User: What surface does this minibinder cover on its target, a bacterial RNase III domain-containing protein?

Target: MAEQELAWTGDAVLGLFARQHVLARLGRIDTPAFLELTSNGFLSCMGRPTRIEAEIGLVYNREGLAAAFSYIEARLLPTWRTQQSRRARQRSAR

Starting binder: MSEREEREIEAILEVLVREALRRPDEPSRDRVERSLRTLAADFGEDLSSIFRRAAEIFDRLRS

Folding the sequences together gives this model.
């Protein structure tokens, strides 16, 4: 399957993960946090965004949704938590 | 809802419908149902509307 087709699927999986994770973590909908987790800027910290999304899509296609979420948790979430902590400290310093 | 948001919700719904079709076990159904509730909350749609959209996608992917 072409990288772009896999990335289209992976983008949807990541978007779903991000919405569920933000809601669970913050207890509310938080569009800025969701947009950050799914952004090309954030993904670029770890590699080419399209490739990262394609990897997520491949895991989903081969192993299902739960495995894809576990992959996101392992590969993306640590960096995202670091950035969220930095942003929170910046808001508090004001 | 914008056209971009409509495309986004439809893409996510396709992922969920594909999961439900491929993995009919109870843990997978529960995960899909929770995800549908999250979508309804995030996009400001009631749950029955989200289920209806998912059913429409199911019919499309089945054909």
């Amino acid at each position: 399957m072409a990288e772009q087709e896999l990335a289209w699927t992976g983008d949807a999986v990541l978007g779903l993960f991000a919405r569920q994770h933000v809601l669970a973590r913050l207890g509310r909908i938080d569009t800025p946090a969701f947009l950050e987790l799914t952004s090309n800027g954030f993904l670029s910290c770890m590699g080419r965004p399209t490739r990262i999304e394609a990897e997520i899509g491949l895991v989903y296609n081969r192993e299902g949704l739960a495995a894809a979420f576990s992959y996101i948790e392992a590969r993306l979430l640590p960096t995202w938590r670091t950035q969220q902590s930095r942003r929170a400290r910046q808001r508090s310093a004001r | 809802m914008s056209e971009r948001e409509e495309r986004e919700i439809e893409a996510i719904l396709e992922v969920l419908v594909r999961e439900a079709l491929r993995r009919p076990d109870e843990p997978s159904r529960d995960r899909v149902e929770r995800s549908l509730r999250t979508l309804a909350a995030d996009f400001g749609e009631d749950l029955s509307s989200i289920f209806r959209r998912a059913a429409e996608i199911f019919d499309r992917l089945r054909s």

Expert: It covers a mostly helical patch, running from target A12, V13 and L16 to R19 and Q20 on one side and to Y60 through A66 on the other. The binder's first helix lies across target A12, L16 and Y60, while its second passes from L65 over Q20 toward the loop residue I29. Every structure and outcome here is a computed prediction, with no affinity measurement behind it.

User: What happens with S35G in the binder's second helix?

Expert: Predicted affinity rises, and this mutant becomes the current lead. Binder S35 rests against target L16 and hydrogen-bonds to Q20, whereas glycine only grazes them. Binder T38 now makes a hydrogen bond to Q20, so removing the serine may let the helix settle more favorably.

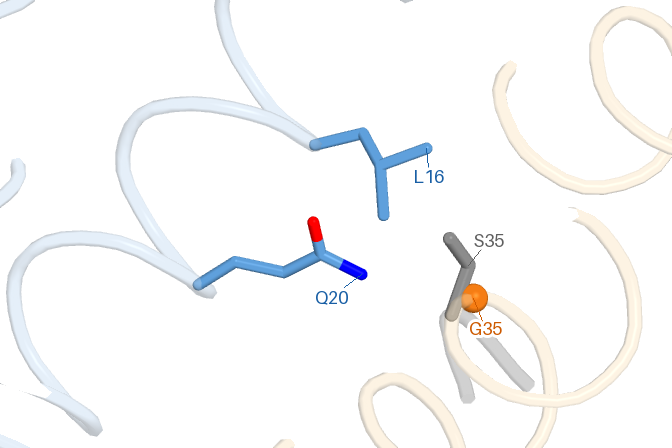
S35G beside target L16 and Q20, with the old side chain in gray, the new in orange and target residues in blue. Only one of the repeated predictions is pictured each time, with dashes for its possible hydrogen bonds; some don't hold up in repeat predictions, and the text doesn't count them.

User: What about S28T with D42W, both in that helix?

Expert: The pair is predicted to strengthen binding greatly, and both swaps enter the current lead. Position 28 has no lasting target contact either way. Binder D42 touches target I29 and forms a salt bridge with R19; tryptophan gives up that bridge but spreads over R19, V22, L23, I29, D30 and F34. Binder E19 also gains contact with target G64, and T38 with target L16. Burying a largely nonpolar patch is a plausible cause, though this mutant cannot separate the swaps.

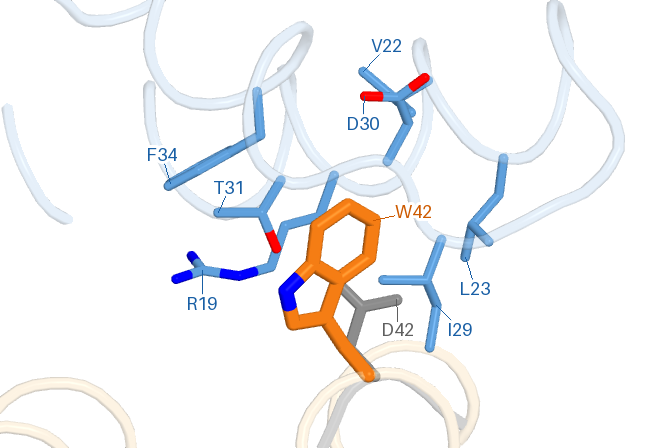
D42W among target R19, V22, L23, I29, D30, T31 and F34.

User: How does R22N, in the first helix, compare?

Expert: It is predicted to be neutral, so the current lead stays. Binder R22 hydrogen-bonds to the backbone of target N61 and leans on G64, but the shorter asparagine keeps neither contact. The backbone hydrogen bond from binder E19 to target Y60 also goes. These interactions seem dispensable.

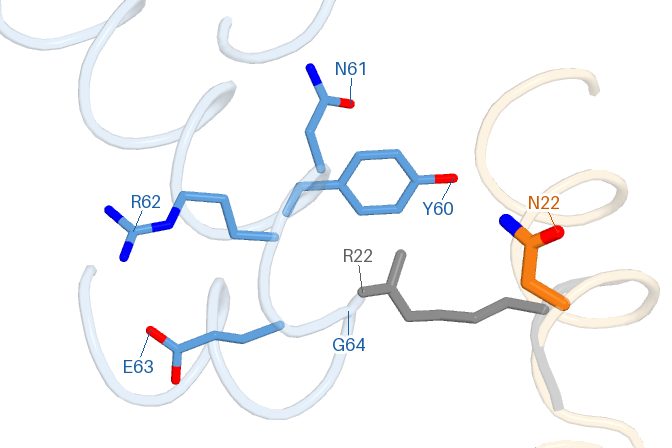
R22N near target Y60, N61, R62, E63 and G64.

User: And L16E together with R18T?

Expert: This mutant ranks far lower. In the current lead, binder L16 meets the target's own L16, while binder R18 lies against Y60 and hydrogen-bonds to N61. The mutant has no reliable modelled placement, so its contacts are unknown. Burying a charge against leucine could be costly, but either swap may contribute.

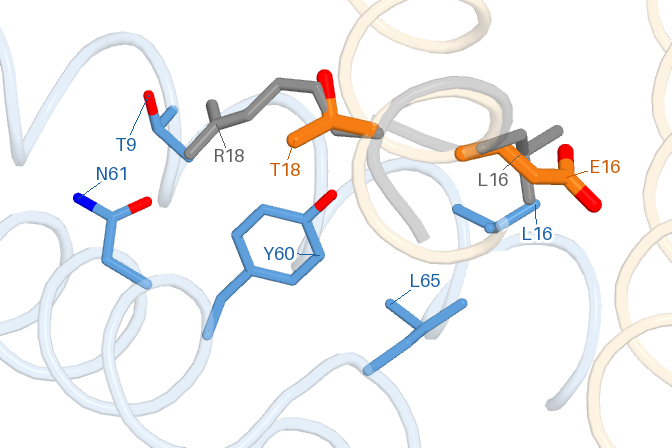
L16E and R18T overlaid on the current lead's pose, with target T9, L16, Y60, N61 and L65.

User: What do E14R and R22E do?

Expert: Predicted affinity holds about level, and neither is kept. Binder E14 only brushes target W8 and Y60, and arginine brushes just Y60. Glutamate at 22 loses the contacts with target N61 and G64, and binder E19 again loses its backbone bond to Y60. Tolerance of both charge reversals suggests these positions are peripheral.

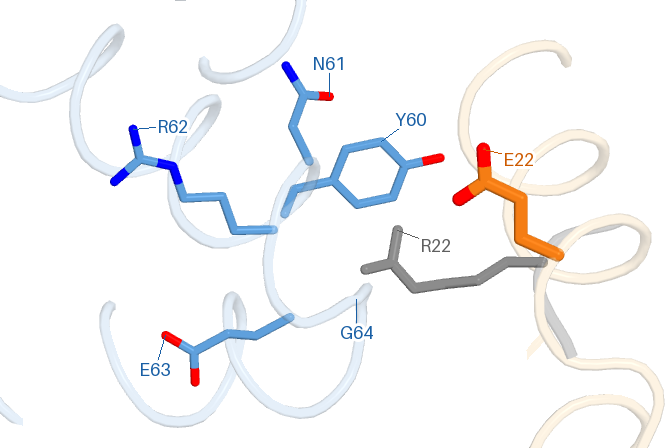
R22E near target Y60, N61, R62, E63 and G64.

User: What comes of E19W in the first helix?

Expert: Predicted binding is weaker. Binder E19 sits against target G64 and L65, bonding to Y60 through its backbone and to the backbone of L65 through its side chain. Tryptophan touches E63, G64 and L65 but makes neither hydrogen bond. Binder R18 also stops resting on target Y60, and R22 on G64. The ring apparently cannot compensate for those losses.

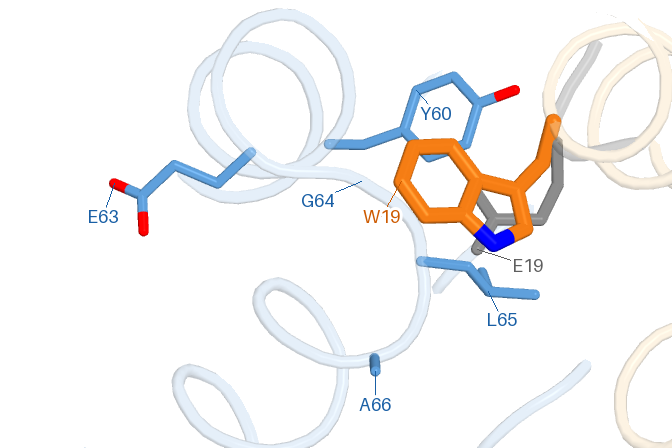
E19W beside target Y60, E63, G64, L65 and A66.

User: How does W42S fare?

Expert: It ranks lower than the current lead. Serine retains contact with target R19 but leaves V22, L23, I29, D30 and F34. Since only position 42 changes, this supports the inference that the tryptophan's broad coverage contributes to predicted binding.

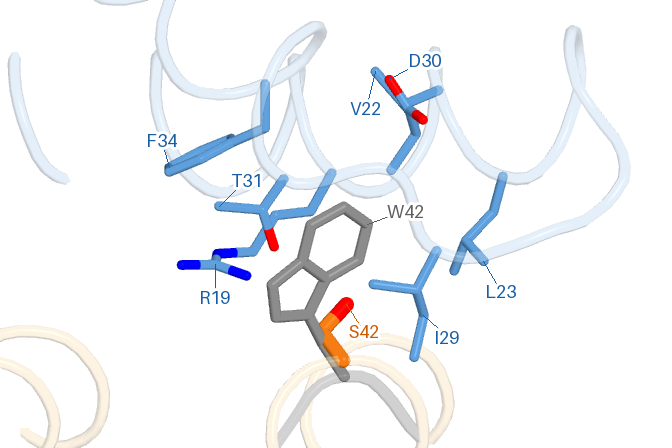
W42S among target R19, V22, L23, I29, D30, T31 and F34.

User: What is the result for E19L?

Expert: The swap is predicted to be deleterious. Leucine touches only target L65 and makes neither of the glutamate's hydrogen bonds. Binder R18 loses its hold on target Y60 and N61, and R22 leaves G64. Although leucine is nearer glutamate in size, it cannot accept a hydrogen bond, which points to a need for polar chemistry here.

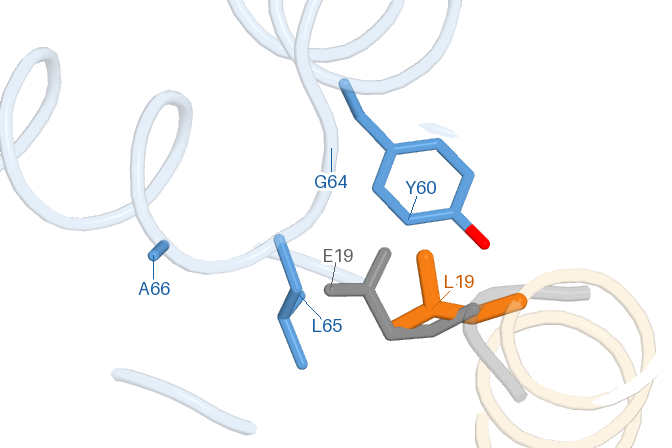
E19L beside target Y60, G64, L65 and A66.

User: And I12V in the first helix with A41F in the second?

Expert: The ranking is essentially unchanged, so the current lead stands. Valine preserves the isoleucine's contacts with target A12 and L16. Binder A41 scarcely reaches target I29, whereas phenylalanine lies against both L23 and I29. Either the added contact is worth little or the swaps offset each other.

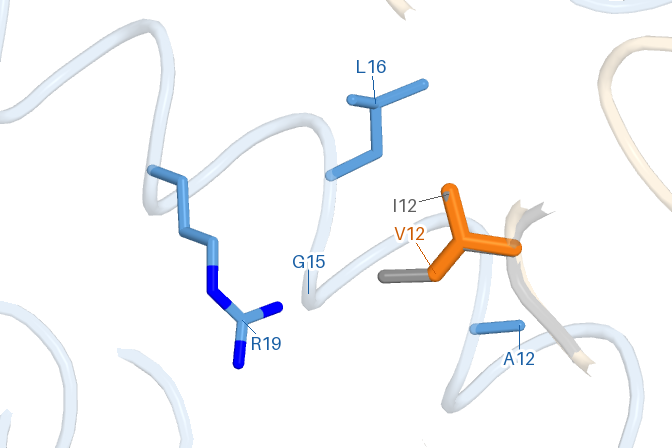
I12V next to target A12, G15, L16 and R19.

User: What does T38G do in the second helix?

Expert: Predicted affinity falls. Binder T38 nestles against target L16, R19 and Q20 and hydrogen-bonds to Q20. Glycine loses all of that and merely skims L23, while binder R31 parts from target A66. Threonine probably suits this mixed surface because it offers both a methyl group and a hydroxyl.

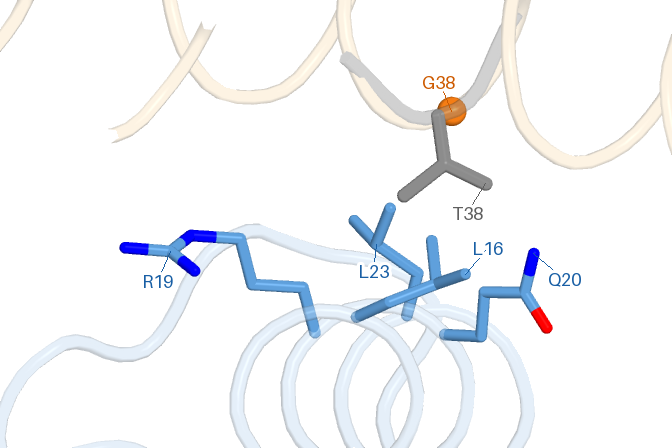
T38G among target L16, R19, Q20 and L23.

User: What about L16F on the binder?

Expert: It is predicted to weaken binding sharply. Phenylalanine keeps the contact with target L16 and adds L65, but its neighbors shift. Binder T38 trades target L16 for L23, R18 stops lying against Y60, and R22 leaves G64. The ring may be too bulky for this central spot, so more contact need not mean a better fit.

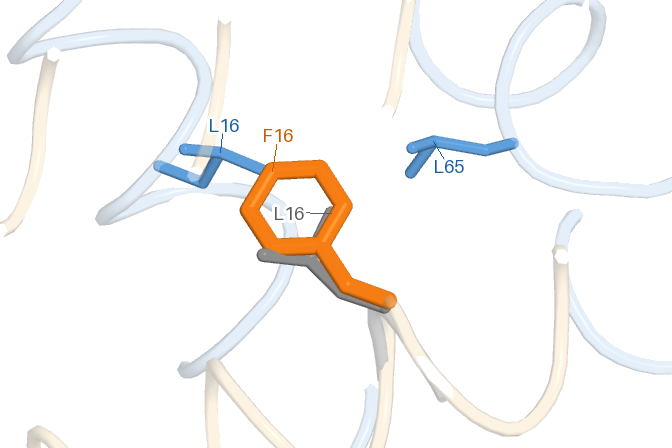
L16F with target L16 and L65.

User: How do A11R and E19Y do together?

Expert: The mutant ranks lower. Binder A11 touches target W8; arginine keeps that contact, adding a hydrogen bond to the W8 backbone and a salt bridge with D11. Tyrosine at 19 lies against target Y60, G64 and L65 and retains the backbone bond to Y60, but loses the bond to L65. Binder R18 and R22 lose contacts too. The pattern resembles the other swaps at 19, though the effect of A11R is not isolated.

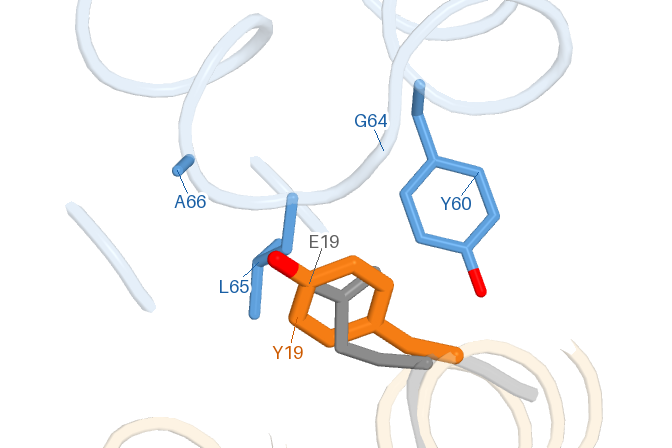
E19Y beside target Y60, G64, L65 and A66.

User: And L16A with E19A?

Expert: Predicted binding is much weaker, and no dependable bound arrangement emerges. Alanines would shrink the binder's nonpolar contact with target L16 and remove its side-chain hydrogen bond to the L65 backbone. Both losses could matter, but their shares cannot be told apart.

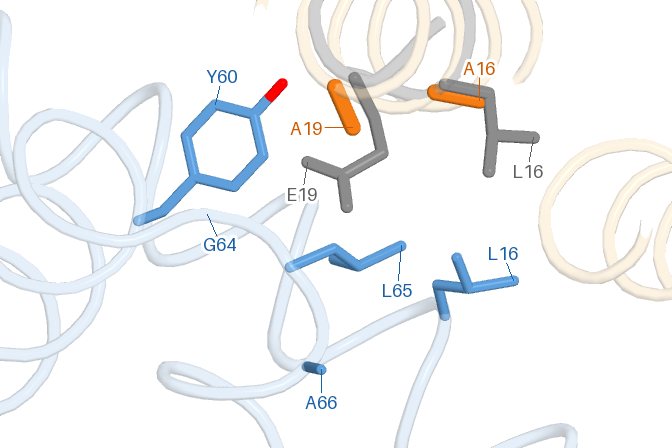
E19A and L16A overlaid on the current lead's pose, with target L16, Y60, G64, L65 and A66.

User: What happens with R18K and R31Q, one in each helix?

Expert: Together they are predicted to be neutral and are not carried forward. Lysine at 18 loses the bond to target N61 and only grazes Y60. Glutamine at 31 keeps target L65 but gives up A66. Binder E19 loses its backbone bond to Y60, while R22 leaves G64 and gains a hydrogen bond to Y60. This edge of the interface seems able to rearrange at little cost.

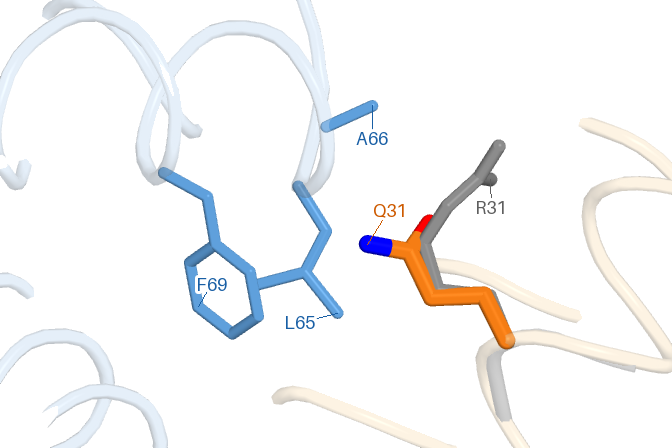
R31Q near target L65, A66 and F69.

User: How does V15F in the first helix turn out?

Expert: Predicted affinity falls steeply. Binder V15 fits against target V13 and Y60, with a backbone hydrogen bond to Y60. The mutant cannot be placed with confidence, so the reason is an inference: a phenyl ring probably overfills a space suited to valine.

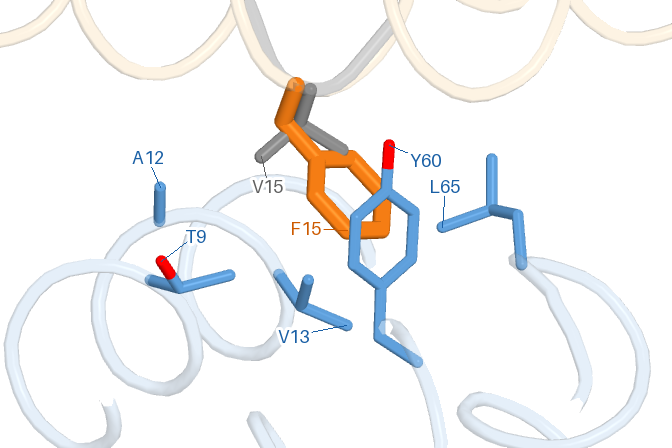
V15F overlaid on the current lead's pose, with target T9, A12, V13, Y60 and L65.

User: What about E8L, earlier in that helix?

Expert: This swap is predicted to be strongly deleterious. Binder E8 forms a salt bridge with target R19, while leucine hardly reaches it. With D42 already replaced in the current lead, E8 is the arginine's remaining salt-bridge partner, which may explain the size of the loss.

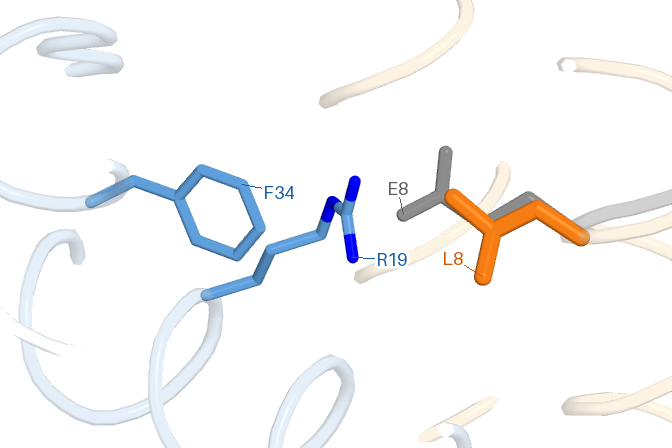
E8L near target R19 and F34.

User: What does A41R give?

Expert: It ranks about level with the current lead and is not kept. Where binder A41 just brushes target I29, arginine lies against L23 and hydrogen-bonds to the backbone of G27. As in the mutant carrying A41F, new contacts at this rim bring no clear predicted gain.

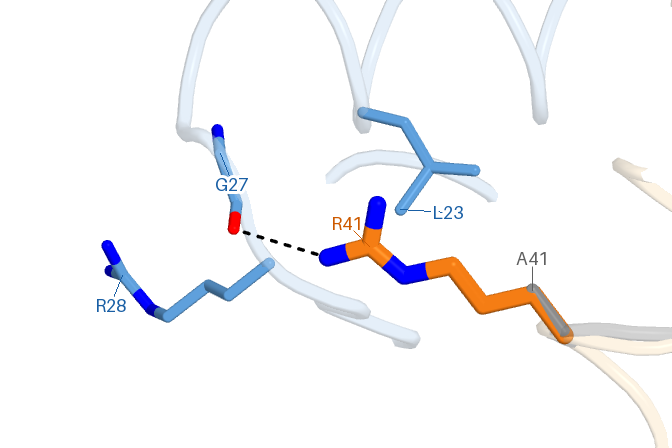
A41R near target L23, G27 and R28.

User: And R34E in the second helix?

Expert: It is predicted to be beneficial and becomes the current lead. Binder R34 makes only glancing contact with target Q20, whereas glutamate settles against it. No new hydrogen bond or salt bridge appears, so the contacts explain the gain only in part.

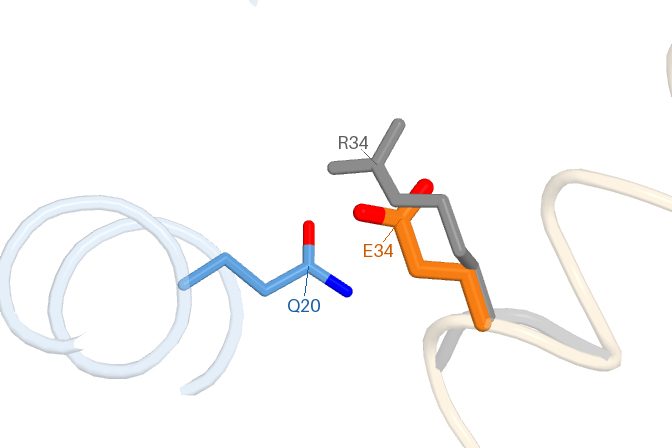
R34E beside target Q20.

User: Which design is best overall?

Expert: The one carrying S28T, R34E, S35G and D42W. It ranks far higher than the starting binder, and its interface is predicted with confidence.

Final binder: MSEREEREIEAILEVLVREALRRPDEPTRDRVEEGLRTLAAWFGEDLSSIFRRAAEIFDRLRS

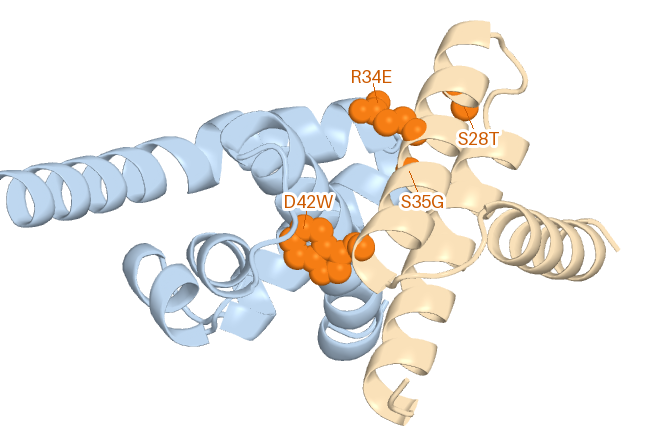
The whole final complex, with the target in pale blue, the binder in pale orange and side chains that differ from the start as orange spheres.

User: What does this target want from a binder?

Expert: The predictions favor modest nonpolar side chains in the center: binder V15 against target V13 and Y60, and binder L16 against target L16, with isoleucine or possibly valine at 12. Around them, they favor binder E8 pairing with target R19, and binder E19 hydrogen-bonding to the backbone of target L65.

On the second helix, they favor a large aromatic at 42 to cover the patch around target V22, L23, I29 and F34. Near target Q20, they prefer threonine at 38, glycine at 35 and glutamate at 34. Binder positions 14, 22 and 41 look tolerant, as do 18 and 31 for the polar swaps tried.

The predictions argue against phenylalanine at 15 or 16, hydrophobic replacements for the glutamates at 8 and 19, and trimming 38 or 42 to a very small side chain. Mutants that put a charge or an alanine at 16 also rank far lower, though each carries another swap.